Biochemist: A phenylalanine in a loop of the target sits against a tryptophan of the nanobody. What surrounds it?

The target, a bacterial response regulatory domain-containing protein: MLVVDDDPDIRELLFTALEDEGFEVVPAANGLEGLAIIRTFHPDVIILDLMMPVMDGWQFANELRARDEDIPIVLLSAARDLRTHAKTLAAAEIIEKPFDLSELLPKIARVASAA

The starting nanobody: QVQLVESGGGLVQAGGSLRLSCAASGSDSEFIGGGWYRQAPGKERELVAAITSDGIIYYADSVKGRFTISRDNAKNTVYLQMNSLKPEDTAVYYCNFLQLDRRTGRWVVEKYWGKGTPVTVSS

The predicted pose of the binder on its target:
């Protein structure tokens, strides 16, 4: 599982919580790091923030699609109109910031089991 | 242990060109990405250009069309060709390399930084 978020506290929180659920997790600080990781670590699910420096979540998702990667994306963002963005990016799920782990973990588990 | 050596900086007149080099040495060269950052006095460090192991390239808007990043896999070296230099390009330029590693059952993105090479563009 790949976590792409520029907030180091979010990356550490998700890394710890998802590892406790039995997932193998790689954190990335921006979209460019995420793309670099995918070639070495083949994630089954991507948890993606939209608003990031260097390469934002829209740029990341567009590049992933251009490379014919069908990896399910879970959007995790504070952006307005998140549902519209999810449709545009063909995201498998959305989670609004701020969030509880009790909300997040069931959604992630559902997307991971369908993959 | 990865060590980065930057070279190619210096003083140049506006409109001139410089080519920066960043050579990596060490026992492991599992490169996943690298790039160039710059920091002017009193400013925050900013990403200038980056390249991934599979050839995806990023440029900051301020340098697009003037700067070109490239990589020589055989020499473990990343280059930045800087053309049409402007006084606002004056900064210390830092290279970095990224590697993906597994430590204590945990995936980690390792970031290595050079010591910096100063570039001064006079008007």
């Amino acid at each position: 599982m790949l976590v792409v978020d520029d907030d180091p506290d979010i990356r550490e929180l998700l890394f710890t919580a998802l590892e406790d659920e039995g997932f193998e997790v790689v954190p990335a600080a921006n979209g460019l790091e995420g793309l670099a990781i995918i070639r070495t670590f083949h994630p089954d699910v991507i948890i993606l923030d939209l608003m990031m420096p260097v390469m934002d979540g829209w740029q990341f998702a567009n590049e992933l699609r251009a490379r014919d990667e069908d990896i399910p994306i879970v959007l995790l963002s504070a952006a307005r109109d998140l549902r519209t963005h999810a449709k545009t990016l063909a995201a498998a799920e959305i989670i609004e910031k701020p969030f509880d782990l009790s909300e997040l973990l069931p959604k992630i588990a559902r997307v991971a089991s369908a993959a | 242990q990865v060590q980065l050596v930057e070279s190619g900086g210096g003083l140049v007149q506006a409109g001139g060109s410089l080519r920066l080099s960043c050579a990596a040495s060490g026992s492991d060269s599992e490169f996943i990405g690298g790039g160039w950052y710059r920091q002017a006095p009193g400013k925050e460090r900013e990403l200038v250009a980056a390249i991934t192991s599979d050839g995806i390239i990023y440029y900051a808007d301020s340098v697009k069309g003037r700067f070109t990043i490239s990589r020589d896999n055989a020499k473990n070296t990343v280059y930045l060709q800087m053309n049409s230099l402007k006084p606002e390009d004056t900064a210390v330029y830092y290279c970095n390399f990224l590697q993906l590693d597994r430590r204590t059952g945990r995936w980690v993105v390792e970031k290595y930084w050079g010591k910096g090479t100063p570039v001064t563009v006079s008007s």

Structural biologist: Mostly helical surface, mixing nonpolar and charged side chains. All structures here are computed, and every gain, loss or tie is an estimate rather than a measurement. Numbering runs sequentially along each chain, not by an antibody scheme. Mutations are always in the nanobody, their contact partners are on the target, and the parent is the best design so far.

Biochemist: Start with R106K and V109P in CDR3. Arg106 forms a salt bridge with Glu12 and touches Phe15, while Val109 rests on Ile37.

Structural biologist: The pair is predicted to destabilize the complex severely. No reliable pose emerges. Proline might distort the loop's backbone, but the two effects cannot be separated.

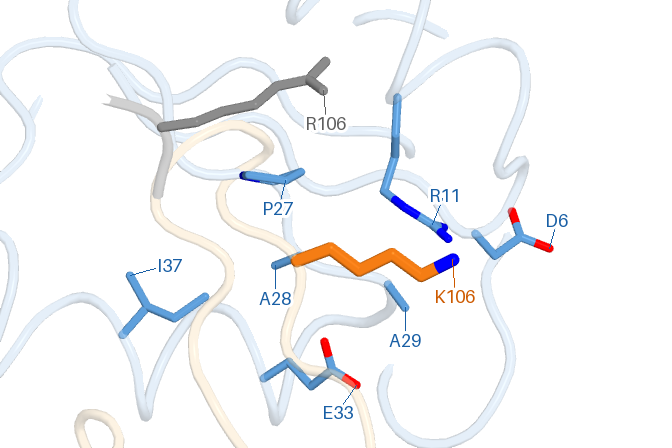
R106K laid onto the parent's pose near target Glu33 and Ile37, with the old side chain gray, the new one orange and target residues blue. In every panel, a dashed line is a polar contact in that particular model; the text goes by what most predictions agree on, which may be fewer bonds.

Biochemist: What about I32T with V109M? Ile32, in CDR1, covers Ala36 and Ile37, and Val109 also meets Ile37.

Structural biologist: This is expected to hurt badly, again leaving no trustworthy pose. Both mutations alter contacts with Ile37, which may tolerate added polarity or length poorly.

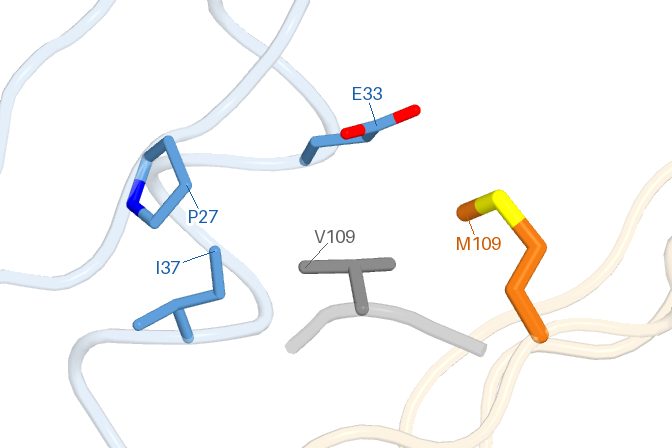
V109M laid onto the parent's pose near target Pro27, Glu33 and Ile37.

Biochemist: And G33M? Gly33, in CDR1, has no steady contact.

Structural biologist: It is predicted to boost binding greatly and becomes the parent. Met33 reaches Leu32, as does the nanobody's Ile56, though Ile56 leaves Arg67 and Val109 leaves Ile37. Methionine probably buries nonpolar surface that glycine cannot cover.

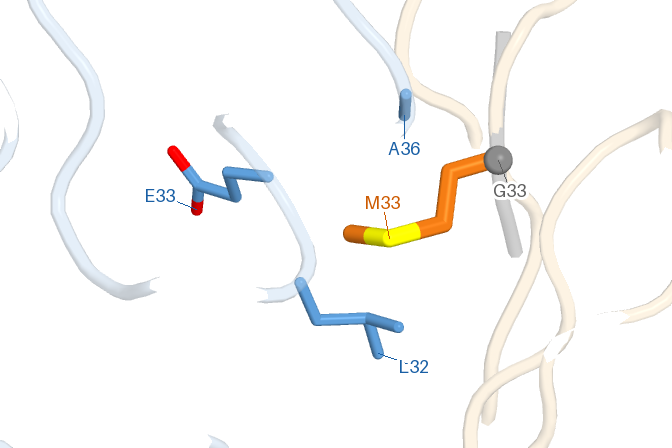
G33M with target Leu32, Glu33 and Ala36.

Biochemist: Next come T52I and K111Y. Thr52, in CDR2, touches Leu32 and Ala36, and Lys111, in CDR3, pairs with Glu33.

Structural biologist: Together they are predicted to stabilize the complex, and both carry forward. Ile52 adds Leu35 to its contacts, Tyr111 lies against Glu33 and hydrogen-bonds to it, and Val109 regains Ile37. Fuller packing plausibly helps, though neither mutation can claim the credit alone.

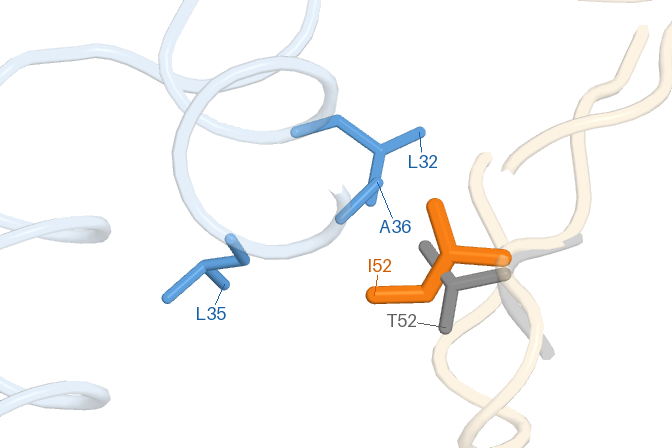
T52I with target Leu32, Leu35 and Ala36.

Biochemist: How does R106K fare by itself? In this parent, Arg106 pairs with Glu19.

Structural biologist: Predicted binding is essentially unchanged, so the parent stays. Lysine keeps the salt bridge. That casts suspicion on proline in the opening step, although the parent differed there.

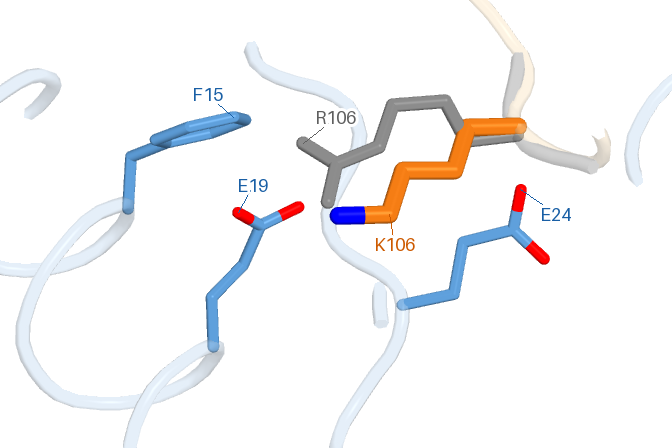
R106K with target Phe15, Glu19 and Glu24.

Biochemist: Suppose F31I accompanies R106K. Phe31, in CDR1, has no steady partner, and Arg106 has Glu19.

Structural biologist: The pair is expected to make little difference. Lys106 holds Glu19, and Ile31 also lacks a partner, suggesting that position 31 lies outside the interface.

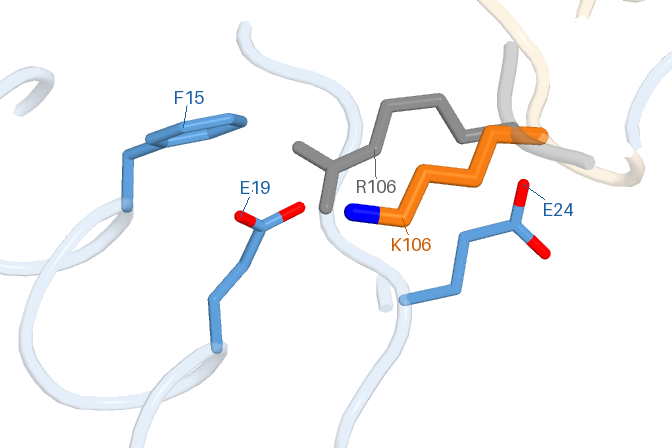
R106K with target Phe15, Glu19 and Glu24.

Biochemist: Ser53, in CDR2, only grazes Arg39. What does S53E do?

Structural biologist: It is expected neither to help nor to hurt. Glu53 packs against Arg39 and forms a salt bridge, but stripping water from the charges may cancel the gain.

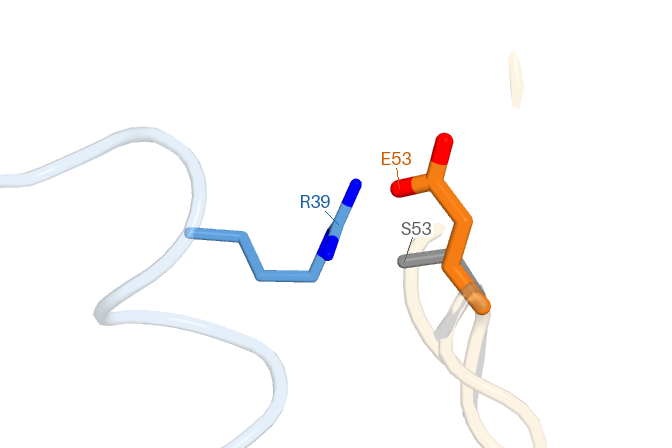
S53E with target Arg39.

Biochemist: Take D54Y with Y58D, both in CDR2. Asp54 pairs with Arg67, and Tyr58 leans on the target's Val54.

Structural biologist: That variant is expected to be a weaker binder. Tyr54 contacts Leu35, Arg39 and Arg67 and hydrogen-bonds to Leu35's backbone, but the salt bridge is gone. Asp58 puts a charge against the nonpolar valine. Either could be costly.

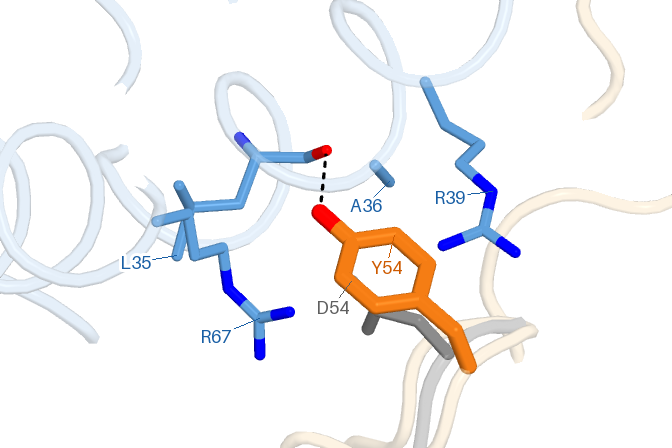
D54Y with target Leu35, Ala36, Arg39 and Arg67.

Biochemist: Leu100, in CDR3, spans Ile37 and Thr40. And L100V?

Structural biologist: The predicted effect is neutral. Valine keeps only Thr40, so reaching Ile37 from here seems dispensable.

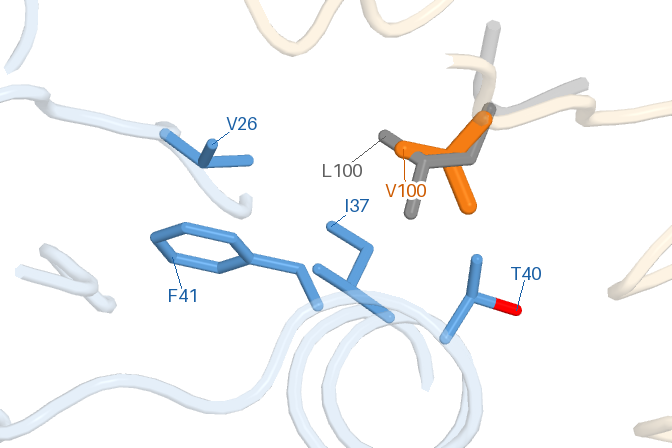
L100V with target Val26, Ile37, Thr40 and Phe41.

Biochemist: Consider M33A with R102L. Met33 now touches Leu32 and Glu33, while Arg102, in CDR3, pairs with Glu24.

Structural biologist: They are predicted to diminish binding. Ala33 just brushes Ala36, Leu102 finds no steady partner, and the pose shifts. Losing methionine's packing fits the earlier gain from G33M, but the broken salt bridge may matter too.

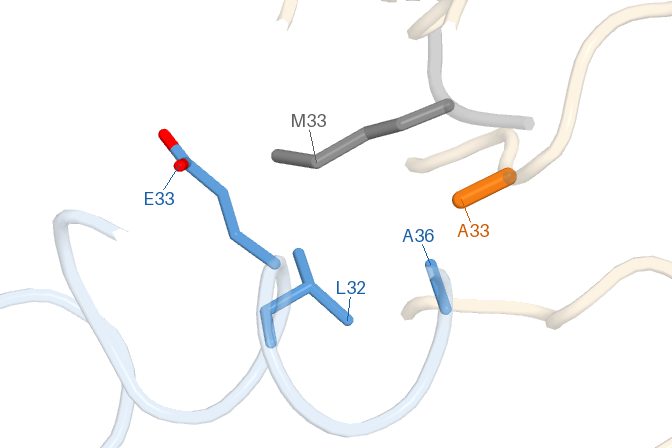
M33A with target Leu32, Glu33 and Ala36.

Biochemist: Ile56, in CDR2, lies against Leu32 and Glu63. What happens with I56W?

Structural biologist: It is expected to hurt. Tryptophan keeps both contacts, adds Met55 and hydrogen-bonds to Glu63. However, the nanobody's Trp107 loses Thr40 and its backbone hydrogen bond to Glu24. The bulky ring may change how the whole nanobody sits.

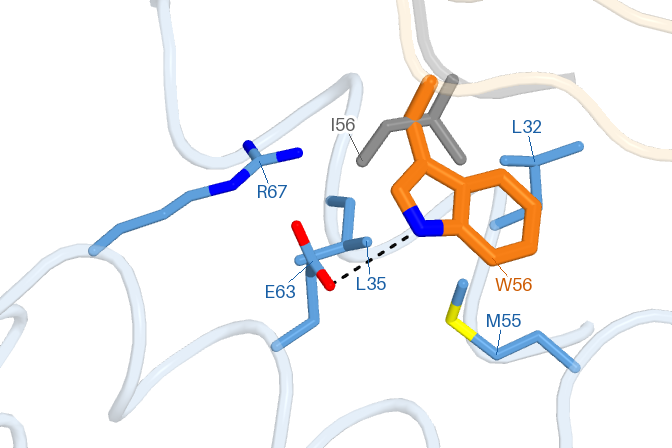
I56W with target Leu32, Leu35, Met55, Glu63 and Arg67.

Biochemist: Then Y58F and L100I? Tyr58 touches the target's Val54, and Leu100 touches Ile37 and Thr40.

Structural biologist: Predicted binding holds level. Phe58 retains the valine contact, so the hydroxyl appears unnecessary. Ile100, like Val100, keeps only Thr40.

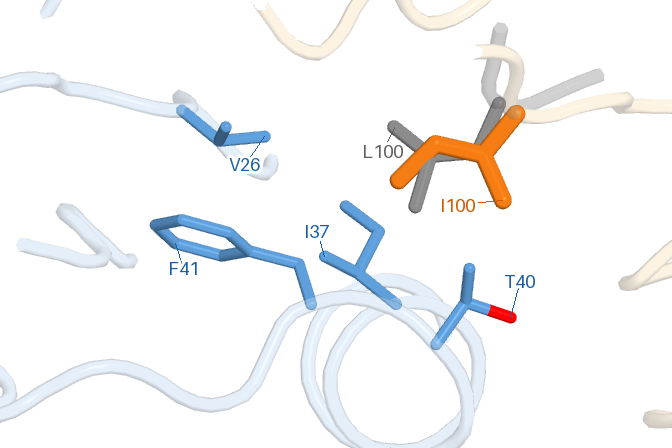
L100I with target Val26, Ile37, Thr40 and Phe41.

Biochemist: Now I32V with R106N, where Ile32 covers Ala36 and Ile37, and Arg106 pairs with Glu19.

Structural biologist: This is expected to be a comparable binder. Val32 keeps only Ala36, Val109 slips off Ile37, and Asn106 rests on Glu24. Apparently neither full coverage of Ile37 nor the Glu19 salt bridge is essential in this parent.

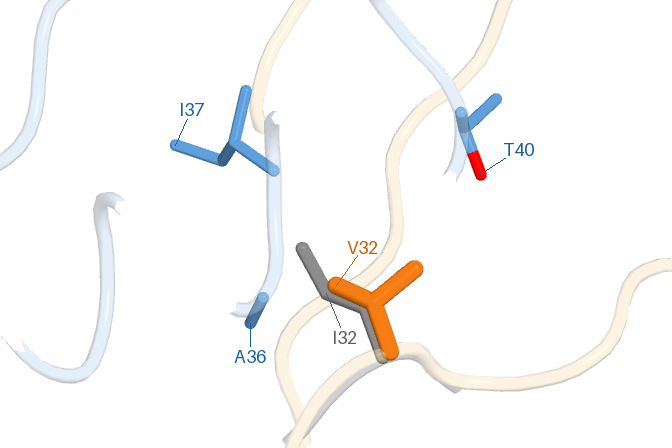
I32V with target Ala36, Ile37 and Thr40.

Biochemist: What of S53G and I56Q? Ser53 skims Arg39, and Ile56 contacts Leu32 and Glu63.

Structural biologist: The combination is predicted to destabilize the complex. Gly53 has no steady contact. Gln56 hydrogen-bonds to Glu63 and Arg67 but abandons Leu32, possibly a poor trade, although glycine could also loosen the loop.

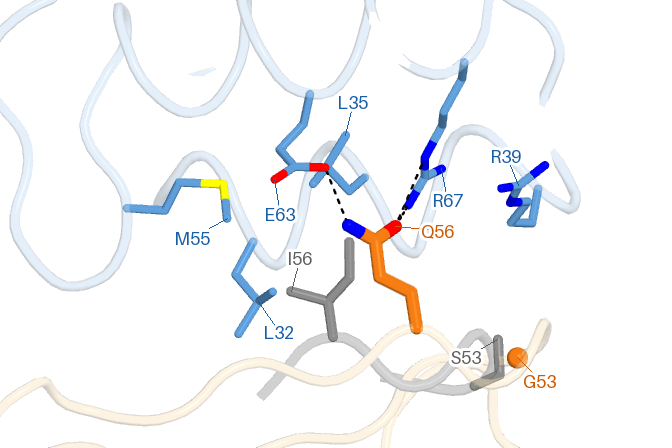
I56Q and S53G with target Leu32, Arg39, Glu63 and Arg67.

Biochemist: R106I removes the charge that pairs with Glu19. Does that register?

Structural biologist: No appreciable change in binding is predicted. Ile106 has no steady partner, so position 106 looks permissive. Trp107 also loses Thr40 and its bond to Glu24, which means those losses alone cannot explain I56W.

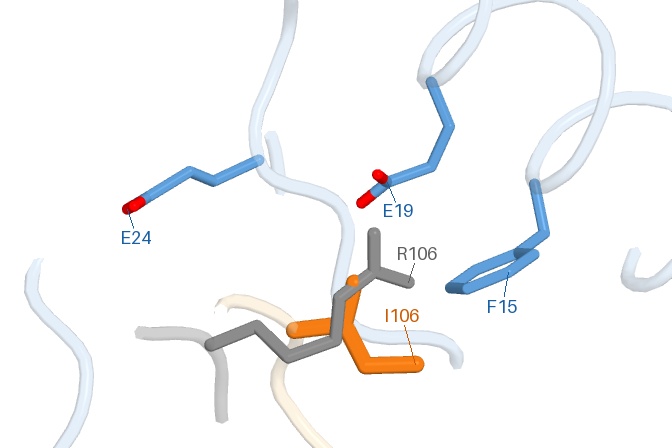
R106I with target Phe15, Glu19 and Glu24.

Biochemist: Ile52 sits on Leu32, Leu35 and Ala36. How about I52M?

Structural biologist: It is predicted to diminish binding. Met52 trades Leu32 for Arg39, while the nanobody's Ile56 loses Leu32 and Asp54 loses its salt bridge to Arg67. A compact, branched side chain probably fits better here than a long, flexible one.

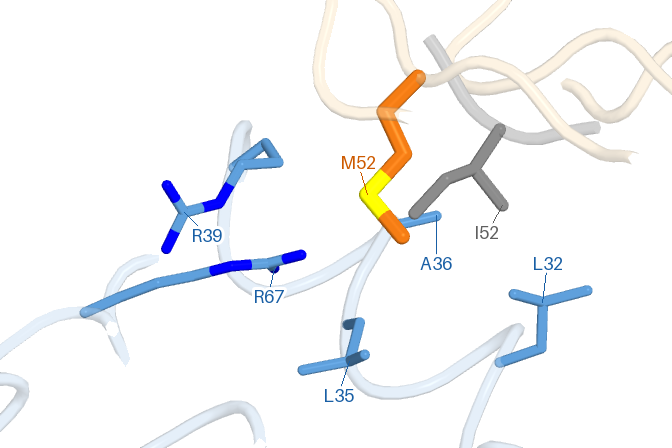
I52M with target Leu32, Leu35, Ala36, Arg39 and Arg67.

Biochemist: And I56D, replacing the isoleucine that touches Leu32 and Glu63?

Structural biologist: Expect a weaker binder, according to the prediction. Asp56 forms salt bridges with Arg39 and Arg67, but it leaves Leu32 and sits near the negative Glu63. Repulsion and lost packing likely outweigh the new pairs.

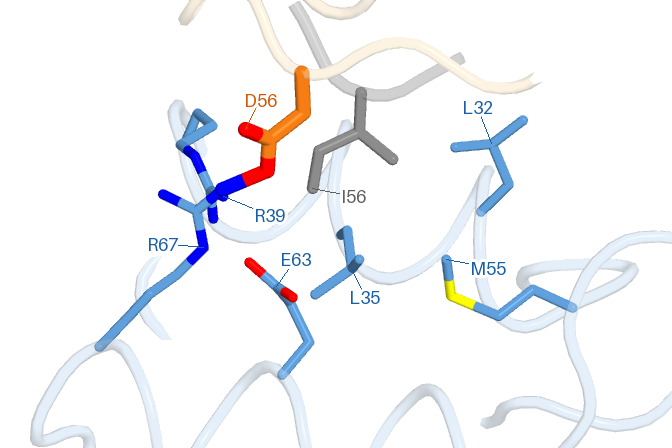
I56D with target Leu32, Arg39, Glu63 and Arg67.

Biochemist: What about I56T with R106K, starting from Ile56 on Leu32 and Glu63, and Arg106 on Glu19?

Structural biologist: The complex is predicted to be about as stable as the parent's. Thr56 keeps Leu32 and hydrogen-bonds to Arg67, and Lys106 keeps Glu19. Threonine is branched like isoleucine, suggesting that position 56 accepts some polarity if it stays compact and touches Leu32.

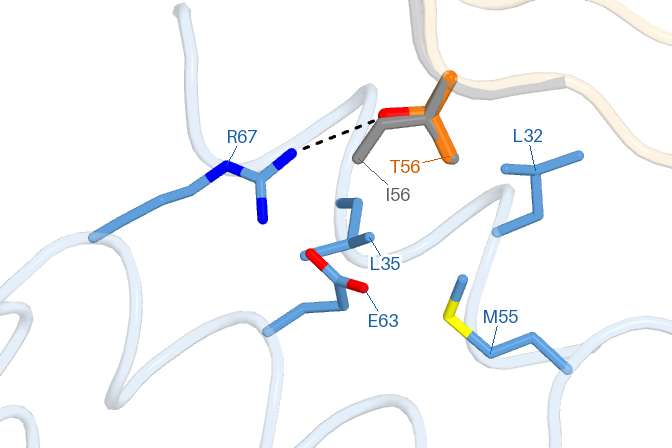
I56T with target Leu32, Leu35, Met55, Glu63 and Arg67.

Biochemist: Which design comes out best overall?

Structural biologist: The one carrying G33M, T52I and K111Y. It is expected to be a much stronger binder than the start, though its modelled interface is only moderately confident.

Its sequence: QVQLVESGGGLVQAGGSLRLSCAASGSDSEFIMGGWYRQAPGKERELVAAIISDGIIYYADSVKGRFTISRDNAKNTVYLQMNSLKPEDTAVYYCNFLQLDRRTGRWVVEYYWGKGTPVTVSS

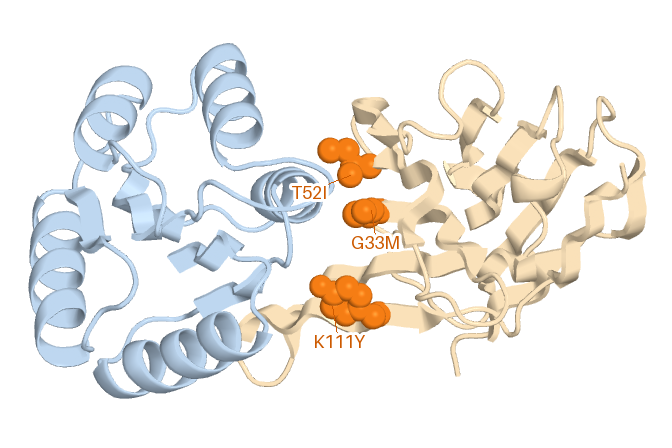
The final complex, with the target pale blue, the nanobody pale orange and side chains that differ from the start as orange spheres.

Biochemist: So what does this target want from a binder?

Structural biologist: The predictions favor nonpolar packing around the target's Leu32, Leu35 and Ala36, supplied by methionine at nanobody position 33, isoleucine at 52 and a compact, branched residue at 56. They also favor keeping an aromatic ring at 58 against the target's Val54, and modest nonpolar residues at 32, 100 and 109 near Ile37 and Thr40. The nanobody's Trp107 meets Phe41, though no mutation tests it.

For the charged partners, the favored design places Tyr111 against the target's Glu33, Asp54 against Arg67 and Arg102 against Glu24, but none of these is tested alone. Nanobody positions 31 and 106 look tolerant, and an extra salt bridge from 53 brings no predicted gain.

The predictions argue against methionine at 52, against tryptophan or aspartate at 56 and, less certainly, against proline or methionine at 109. Above all, they discourage giving up packing on the target's Leu32 in exchange for polar contacts.